The target is a DnaA ATPase domain-containing protein from an uncultured Veillonella species, possibly just one domain of it. The site is a mostly helical surface mixing hydrophobic and charged side chains, and a 69-residue minibinder meets it with two helices.

Target sequence: MNTNKNTESTMVSKVALEDNMKDAVADVSSRLRELDYNPMILHGKADRTGQFLEQLKVYEADTIANWNIMEITGDILAKEYTDSVTYGHVADFMERFVKIDRLIVTNFDYVLEQADELEQRAIVRIITALRQNMRQIILTIEDDVLAYEANAIQDMIDLLNNATEVGIK

Starting binder: MEAEKEFKSFYEYLEERFDVEVEENEDGSLTLYLSKEEEGEEIEYTVDLPADPVAAAEKLMDFFLNNLN

The two are predicted to dock like this:
């Protein structure tokens, strides 16, 4: 095992997938069920990760028919938090996450690169709470997670160090 | 400030749904005792809030996310 000289570095676990999307979807579905790779980071171009998520939904249709699933973009998630604080309904905003079975945050790049410290802290708290309550979390990024390390707050880096990155070609 | 707004939002949400009793400790920290009756059962929580308003809002947010279904 290589010694880390700098604890600020992100050390995301990476998992290799099958080359065809159908087999990759089956593999991801199995790993999500185990919760060992939670949060899961889907790393790839936005059109590819979007296609992957649609195929996953089809593959899991019977299993998750009655699940409460929230899909939201990172920029909208951050904006809705900030608006909730500004207009005095942050509790109502947070209630939205209490009962969900799966949270999918697309364009998580925005959160890592553009969101301010308060937005990042709130999003970390939401994801951490969902993980602690055995709920599934899927994040999508286009660039390598290490590219965002300079802008991410420490709590976010700690969260990402507990995530598993899955490359989507 | 934003911490006070967040705290107030969570506190008001809880007051609408629970009987809330507040104990102020000597160090300025607060202890909230939350109770309600649901389907014939008493549901009770105790939440310790630090004196610092930012930390208190964060603690209340964490309580909310982890305990209210």
């Amino acid at each position: 095992m290589n010694t880390n000289k700098n604890t600020e570095s992100t050390m995301v676990s990476k998992v290799a997938l099958e080359d065809n999307m159908k087999d990759a979807v089956a593999d991801v579905s199995s790993r999500l069920r185990e919760l060992d790779y939670n949060p899961m980071i889907l790393h790839g171009k936005a059109d590819r990760t979007g296609q992957f998520l649609e195929q996953l939904k089809v593959y899991e249709a019977d299993t998750i028919a009655n699940w409460n699933i929230m899909e939201i973009t990172g920029d909208i998630l951050a904006k809705e938090y900030t608006d909730s604080v500004t207009y005095g309904h942050v509790a109502d905003f947070m209630e939205r996450f209490v009962k969900i079975d799966r949270l999918i945050v697309t364009n998580f790049d925005y959160v890592l690169e553009q969101a301010d410290e308060l937005e990042q802290r709130a999003i970390v708290r939401i994801i951490t709470a969902l993980r602690q309550n055995m709920r599934q979390i899927i994040l999508t990024i286009e660039d390598d997670v290490l590219a965002y390390e300079a802008n991410a707050i420490q709590d976010m880096i700690d969260l990402l160090n507990n995530a598993t990155e899955v490359g989507i070609k | 400030m934003e911490a006070e707004k967040e705290f107030k939002s969570f506190y008001e949400y809880l007051e609408e749904r629970f009987d809330v009793e507040v104990e102020e400790n000597e160090d300025g920290s607060l202890t909230l005792y939350l109770s309600k009756e649901e389907e014939g059962e008493e549901i009770e929580y105790t939440v310790d809030l630090p004196a610092d308003p930012v930390a208190a809002a964060e603690k209340l947010m964490d309580f909310f996310l982890n305990n209210l279904n």

All structures and shifts in binding here are predictions, not measurements. Each step changes the template, meaning the best binder so far.

## Step 1: Ser9 to Ile

In the binder's first helix, Ser9 rests on target Val90 and hydrogen bonds to the backbone of Val90 and Ala91. With Ile, predicted affinity decreases sharply, and no reliable pose emerges. Ile is bulkier and has no hydroxyl, so it probably suits this close approach to the backbone poorly.

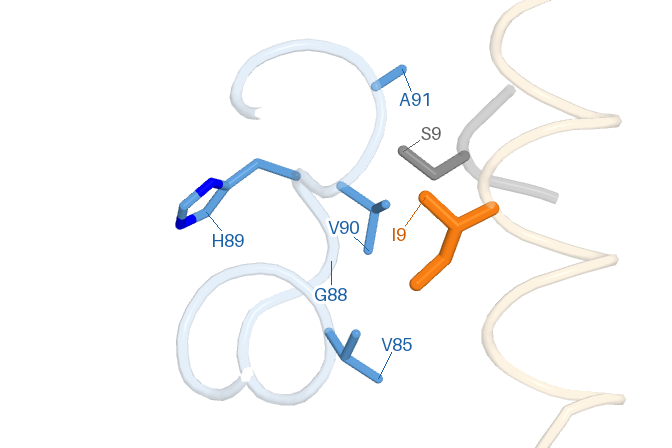
Ser9 to Ile near target Val90 and Ala91, with the old side chain gray, the new one orange and the target blue. Dashes in these pictures mark polar contacts in a single prediction; the description keeps to bonds found in a majority of the models.

## Step 2: Met61 to Phe

Met61, in the binder's second helix, lies against target Met94 and Arg125. Phe decreases predicted affinity and leaves the binding mode uncertain. A rigid ring may not fit where flexible Met does.

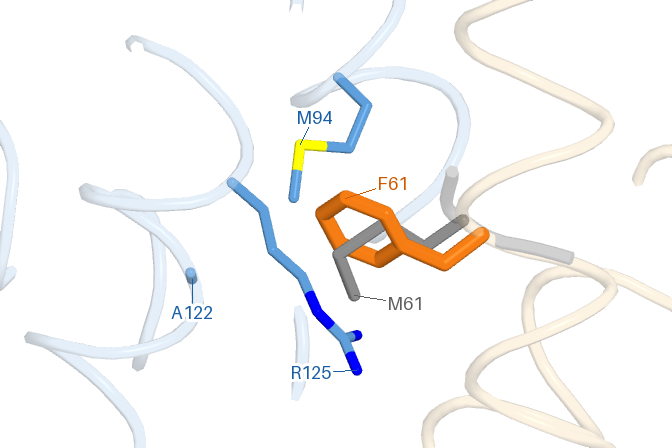
Met61 to Phe, with target Met94, Ala122 and Arg125.

## Step 3: Phe64 to Arg, Asn66 to Leu

The binder's Phe64 covers target Ala91, Met94, Glu95 and Val98, while Asn66 hydrogen bonds to target Asn133. Together the changes bring a large decrease in predicted affinity, with no dependable pose. Charge on a largely nonpolar patch could be responsible, as could the lost hydrogen bond.

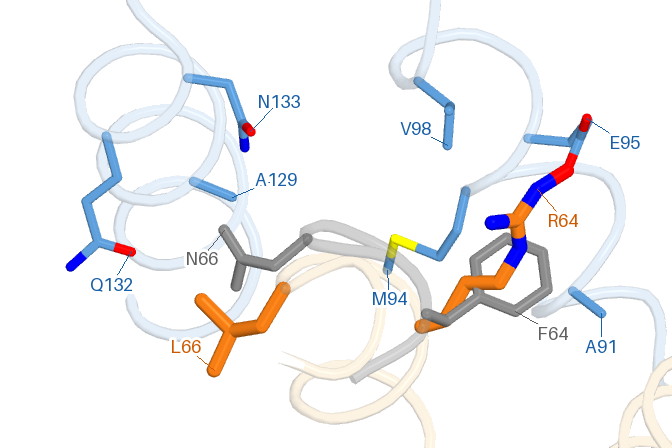
Phe64 to Arg and Asn66 to Leu, with target Met94, Val98 and Asn133.

## Step 4: Ser9 to Glu, Tyr13 to Phe

Ser9 binds the target backbone, and its helix neighbor Tyr13 contacts target Ala91 and Glu95, hydrogen bonding to the latter. Predicted affinity decreases steeply, and the model cannot place the binder with confidence. Both hydroxyls go at once, so their roles cannot be separated.

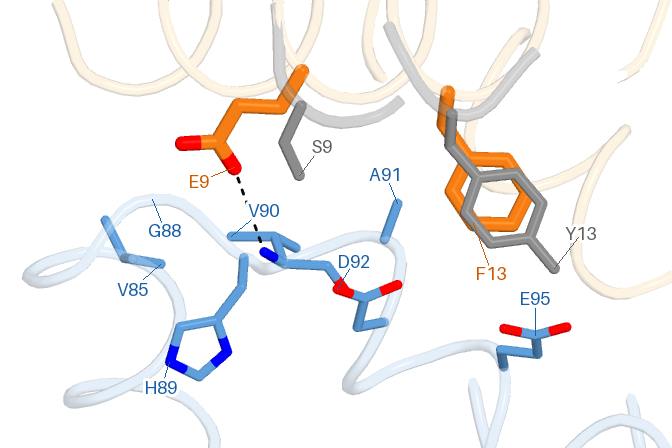
Ser9 to Glu and Tyr13 to Phe, with target Val90, Ala91 and Glu95.

## Step 5: Ser9 to Trp

Trp replaces the small Ser that sits against target Val90. The result is a large decrease in predicted affinity and an unresolved pose. The indole is probably too big for the space.

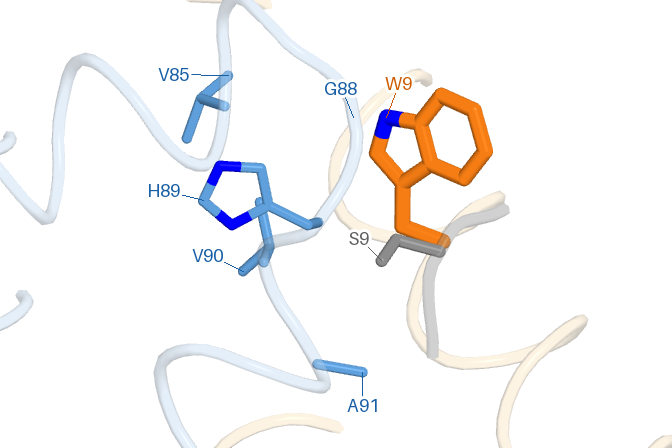
Ser9 to Trp, with target Gly88, His89 and Val90.

## Step 6: Glu58 to Gln

On the binder's second helix, Glu58 forms salt bridges with target Arg121 and Arg125. Predicted affinity is essentially unchanged with Gln, and the template stays. Gln loses both bridges but still leans on Arg125, suggesting that these bridges add little net benefit.

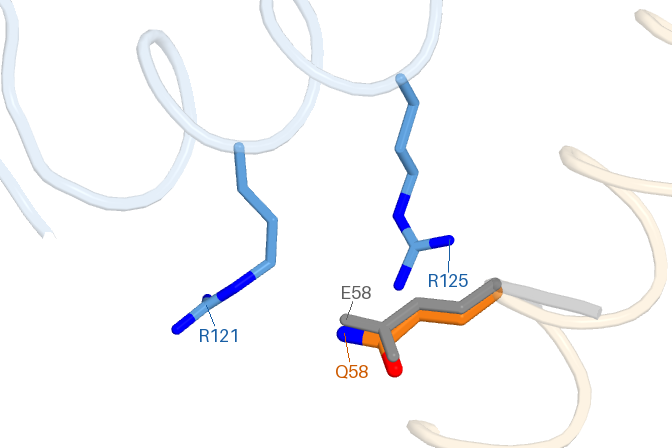
Glu58 to Gln, with target Arg121 and Arg125.

## Step 7: Leu65 to His

The binder's Leu65 nestles among target Met94, Arg125, Ile126 and Ala129. His decreases predicted affinity greatly, and no trustworthy pose remains. Burying a polar ring in this greasy patch is likely costly.

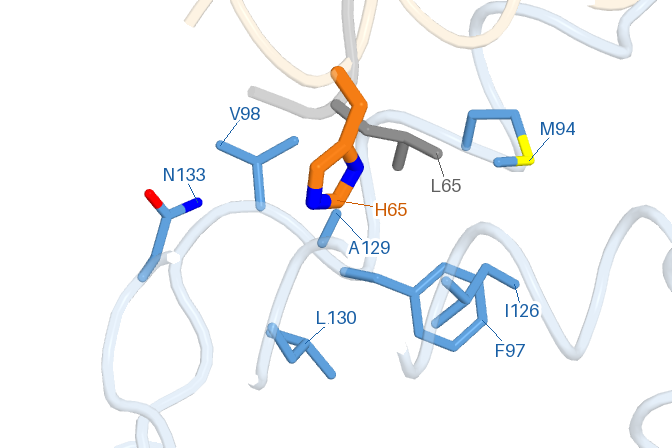
Leu65 to His, with target Met94, Ile126 and Ala129.

## Step 8: Ser9 to Lys

Lys puts a long, positive side chain where Ser bonds to the backbone of target Val90 and Ala91. Predicted affinity decreases heavily, without a clear pose. Every replacement tried here is larger than Ser, which points to limited room, a need for the hydroxyl, or both.

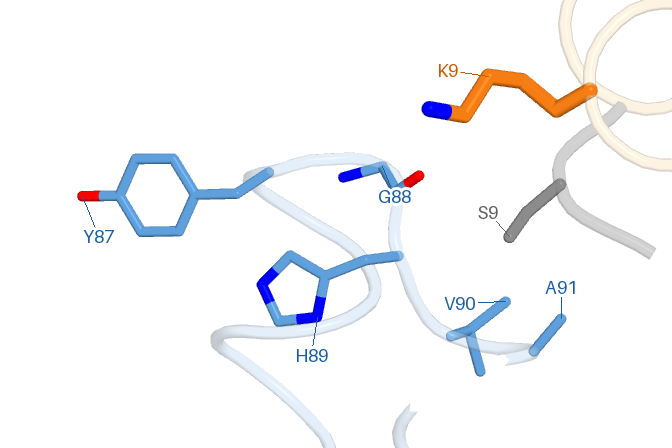
Ser9 to Lys, laid onto the earlier design's pose, with target His89, Val90 and Ala91.

## Step 9: Glu2 to Trp, Phe10 to Tyr

In the first helix, Glu2 touches target Val85, and Phe10 lies on target Val90, Ala91 and Met94. Predicted affinity increases, and both changes enter the template. Trp2 keeps Val85, reaches Leu118 and hydrogen bonds to Tyr81, while Tyr10 retains the contacts of Phe. The binder's Ser9 also gains a bond to the target's Gly88 backbone. Trp's wider coverage is a plausible cause, though this step cannot divide the credit.

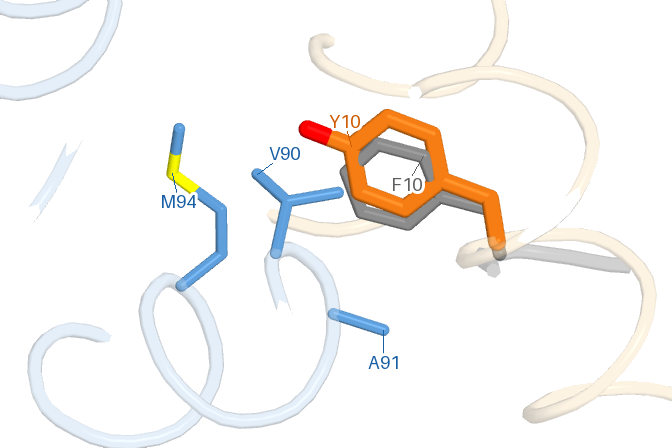
Phe10 to Tyr, with target Val90, Ala91 and Met94.

## Step 10: Phe64 to Tyr

This adds a hydroxyl to the ring facing target Ala91, Met94, Glu95 and Val98. Predicted affinity decreases. Tyr64 hydrogen bonds to Glu95 but loses Val98, and the binder's Tyr13 no longer packs against Glu95. The new bond apparently fails to repay the disturbed packing.

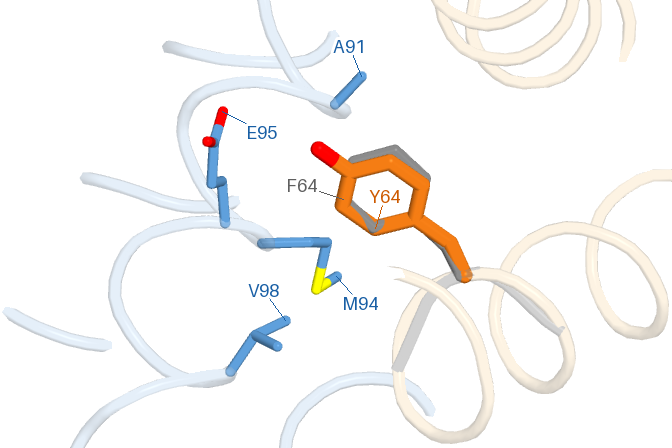
Phe64 to Tyr, with target Glu95 and Val98.

## Step 11: Met61 to Tyr

The binder's Met61 now contacts target Ala122 as well as Met94 and Arg125. Tyr causes a large decrease in predicted affinity and leaves the pose in doubt. As with Phe, the space seems too tight for a ring.

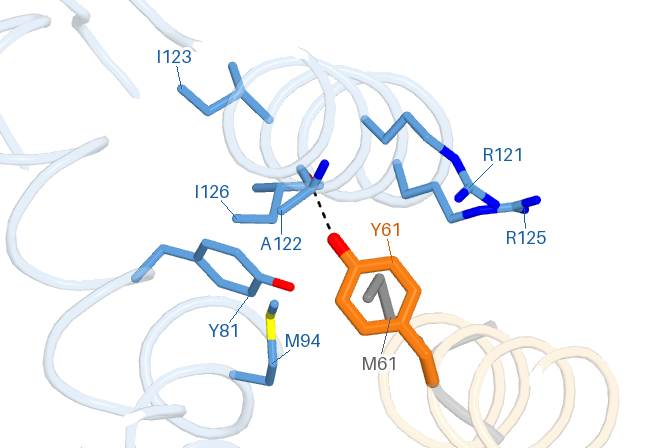
Met61 to Tyr, with target Met94, Ala122 and Arg125.

## Step 12: Glu58 to Asp

Asp shortens by one carbon the side chain that pairs with target Arg121 and Arg125. Predicted affinity increases, and Asp58 is carried forward. It keeps both salt bridges and packs against both arginines. Elsewhere, the binder's Lys5 gains target Val85 and Thr86, while Phe64 loses Met94 and Glu95. Since Gln was neutral, the benefit probably reflects a closer fit more than charge alone.

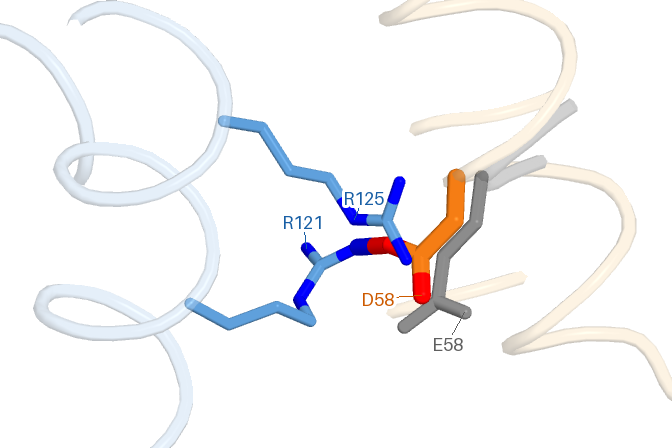
Glu58 to Asp, with target Arg121 and Arg125.

## Step 13: Leu65 to Pro

Pro replaces the Leu seated on target Met94, Ile126 and Ala129. Predicted affinity decreases drastically, with no convincing pose. Pro offers less hydrophobic reach and lacks a backbone NH, so it likely distorts the second helix too.

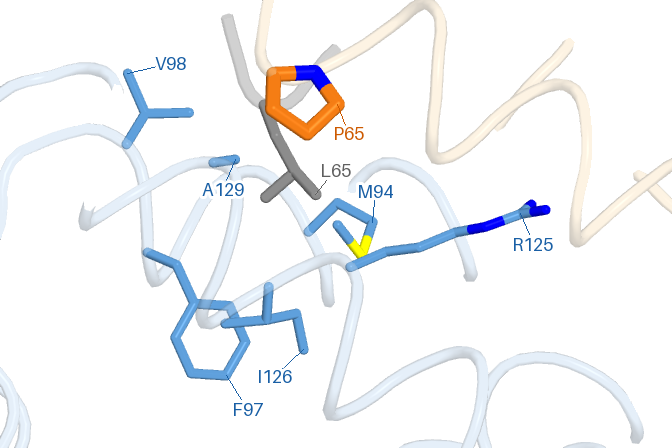
Leu65 to Pro, with target Met94, Ile126 and Ala129.

## Step 14: Trp2 to Ile

The binder's Trp2 spans target Tyr81, Thr82, Val85 and Leu118 and hydrogen bonds to Tyr81. With Ile, predicted affinity decreases. Only the Val85 and Leu118 contacts survive, suggesting that the indole's breadth and hydrogen bonding matter beyond simple hydrophobicity.

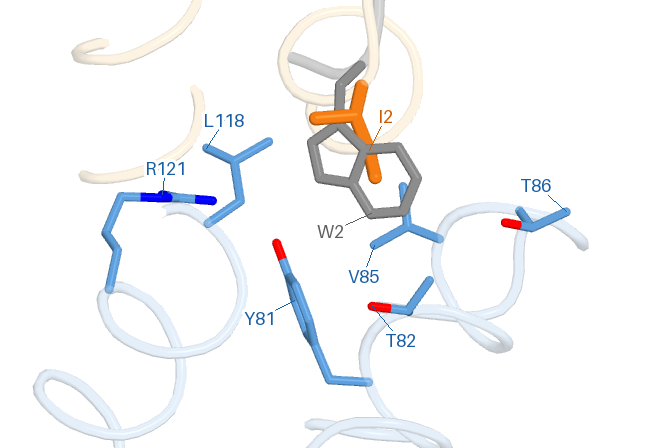
Trp2 to Ile, with target Tyr81, Thr82, Val85 and Leu118.

## Step 15: Asn66 to Lys

Near the end of the second helix, Asn66 hydrogen bonds to target Asn133. Lys brings a decrease in predicted affinity. It finds no lasting partner, so the short amide is probably the better match.

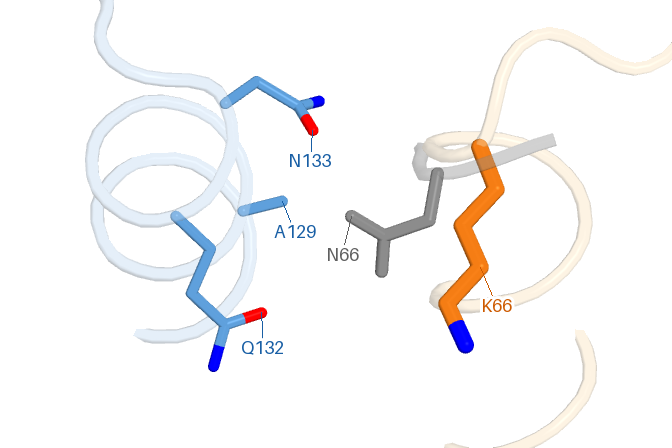
Asn66 to Lys, with target Gln132 and Asn133.

## Step 16: Phe64 to Leu

In the current template, Phe64 touches only target Ala91. Predicted affinity increases with Leu, which joins the template. Leu also touches only Ala91, so the contacts do not explain the gain. A smaller nonpolar residue with good helix propensity may simply settle more easily.

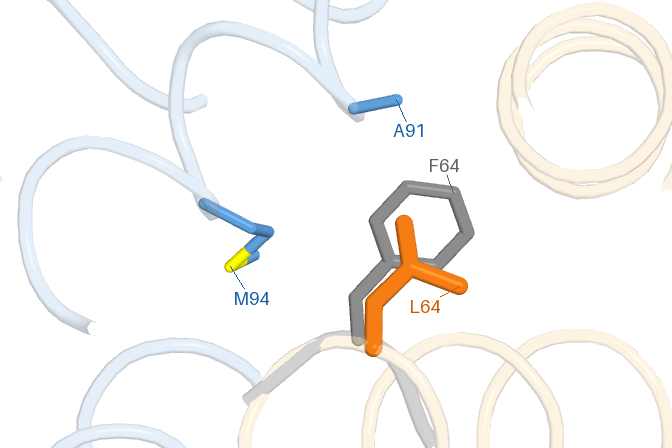
Phe64 to Leu, with target Ala91 and Met94.

## Step 17: Asp58 to Trp

Trp replaces the acid bridging target Arg121 and Arg125. Predicted affinity decreases by a wide margin. The ring lands on target Met94, Ala122, Arg125 and Ile126, the pose shifts, and the binder's Trp2 loses target Tyr81 and Thr82. Given the neutral Gln result, bulk is a likelier cause than lost charge.

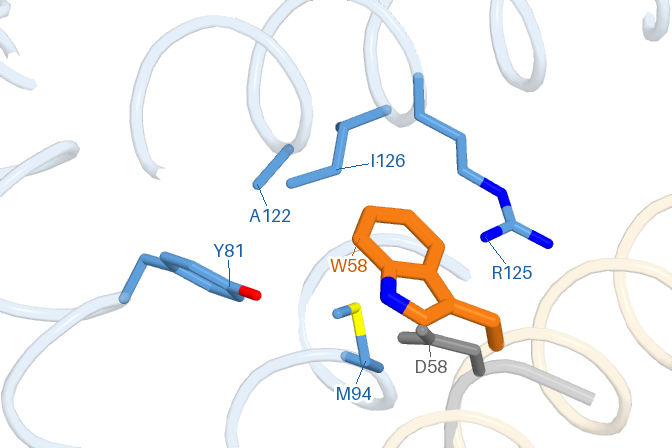
Asp58 to Trp, with the old binder laid onto the new pose, near target Met94, Ala122, Arg125 and Ile126.

## Step 18: Asp62 to Thr

The binder's Asp62 packs against target Arg125 and forms a salt bridge with it. Thr decreases predicted affinity. It only grazes Arg125, so the lost charge pairing is a likely reason.

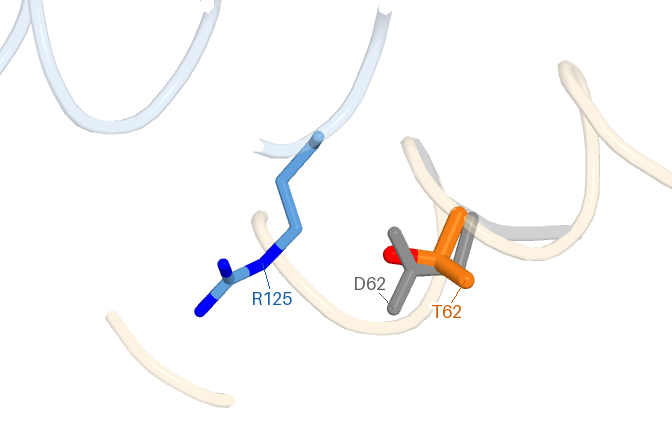
Asp62 to Thr, with target Arg125.

## Step 19: Tyr13 to Asn

The binder's Tyr13 lies across target Ala91 and Glu95 and hydrogen bonds to Glu95. A large decrease in predicted affinity follows. Asn gives up Glu95 and bonds instead to the target backbone at Gly88, Val90 and Ala91, while the binder's Trp2 loses target Tyr81. The first helix seems to reseat, at a cost the new bonds do not cover.

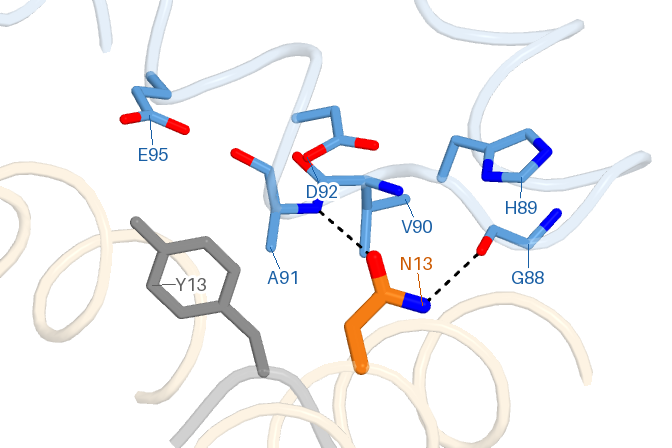
Tyr13 to Asn, with target Gly88, Val90, Ala91 and Glu95.

## The final design

The best design comes from step 16 and carries Glu2 to Trp, Phe10 to Tyr, Glu58 to Asp and Phe64 to Leu. Its predicted affinity is far above the starting binder's, and its interface is modelled with confidence.

Final binder: MWAEKEFKSYYEYLEERFDVEVEENEDGSLTLYLSKEEEGEEIEYTVDLPADPVAAADKLMDFLLNNLN

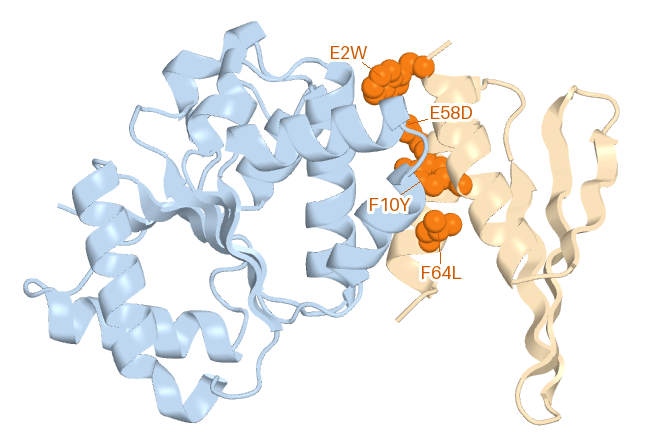
The final complex, with the target pale blue, the binder pale orange and the changed side chains as orange spheres.

## What this target wants

On the binder's first helix, the predictions favor a broad Trp2 against target Tyr81, Val85 and Leu118, a small Ser9 bonding to the target backbone, and Tyr13 reaching target Glu95. An aromatic residue at position 10 covers target Val90, Ala91 and Met94, though Tyr's advantage over Phe was never isolated. Lys5 and Glu6 add hydrogen bonds to target Thr86 and Tyr81 respectively, but were not varied.

On the second helix, they favor aliphatic side chains, with Met61 and Leu65 around target Met94 and Leu64 on target Ala91. Short acids suit the target's arginines, Asp58 meeting Arg121 and Arg125 and Asp62 meeting Arg125, while Asn66 pairs with target Asn133.

The predictions disfavor bulk at binder positions 9 and 58, rings at 61, Tyr at 64, His or Pro at 65, and smaller replacements for Trp2 or Tyr13 such as Ile and Asn. New contacts are worth little if they dislodge the existing ones.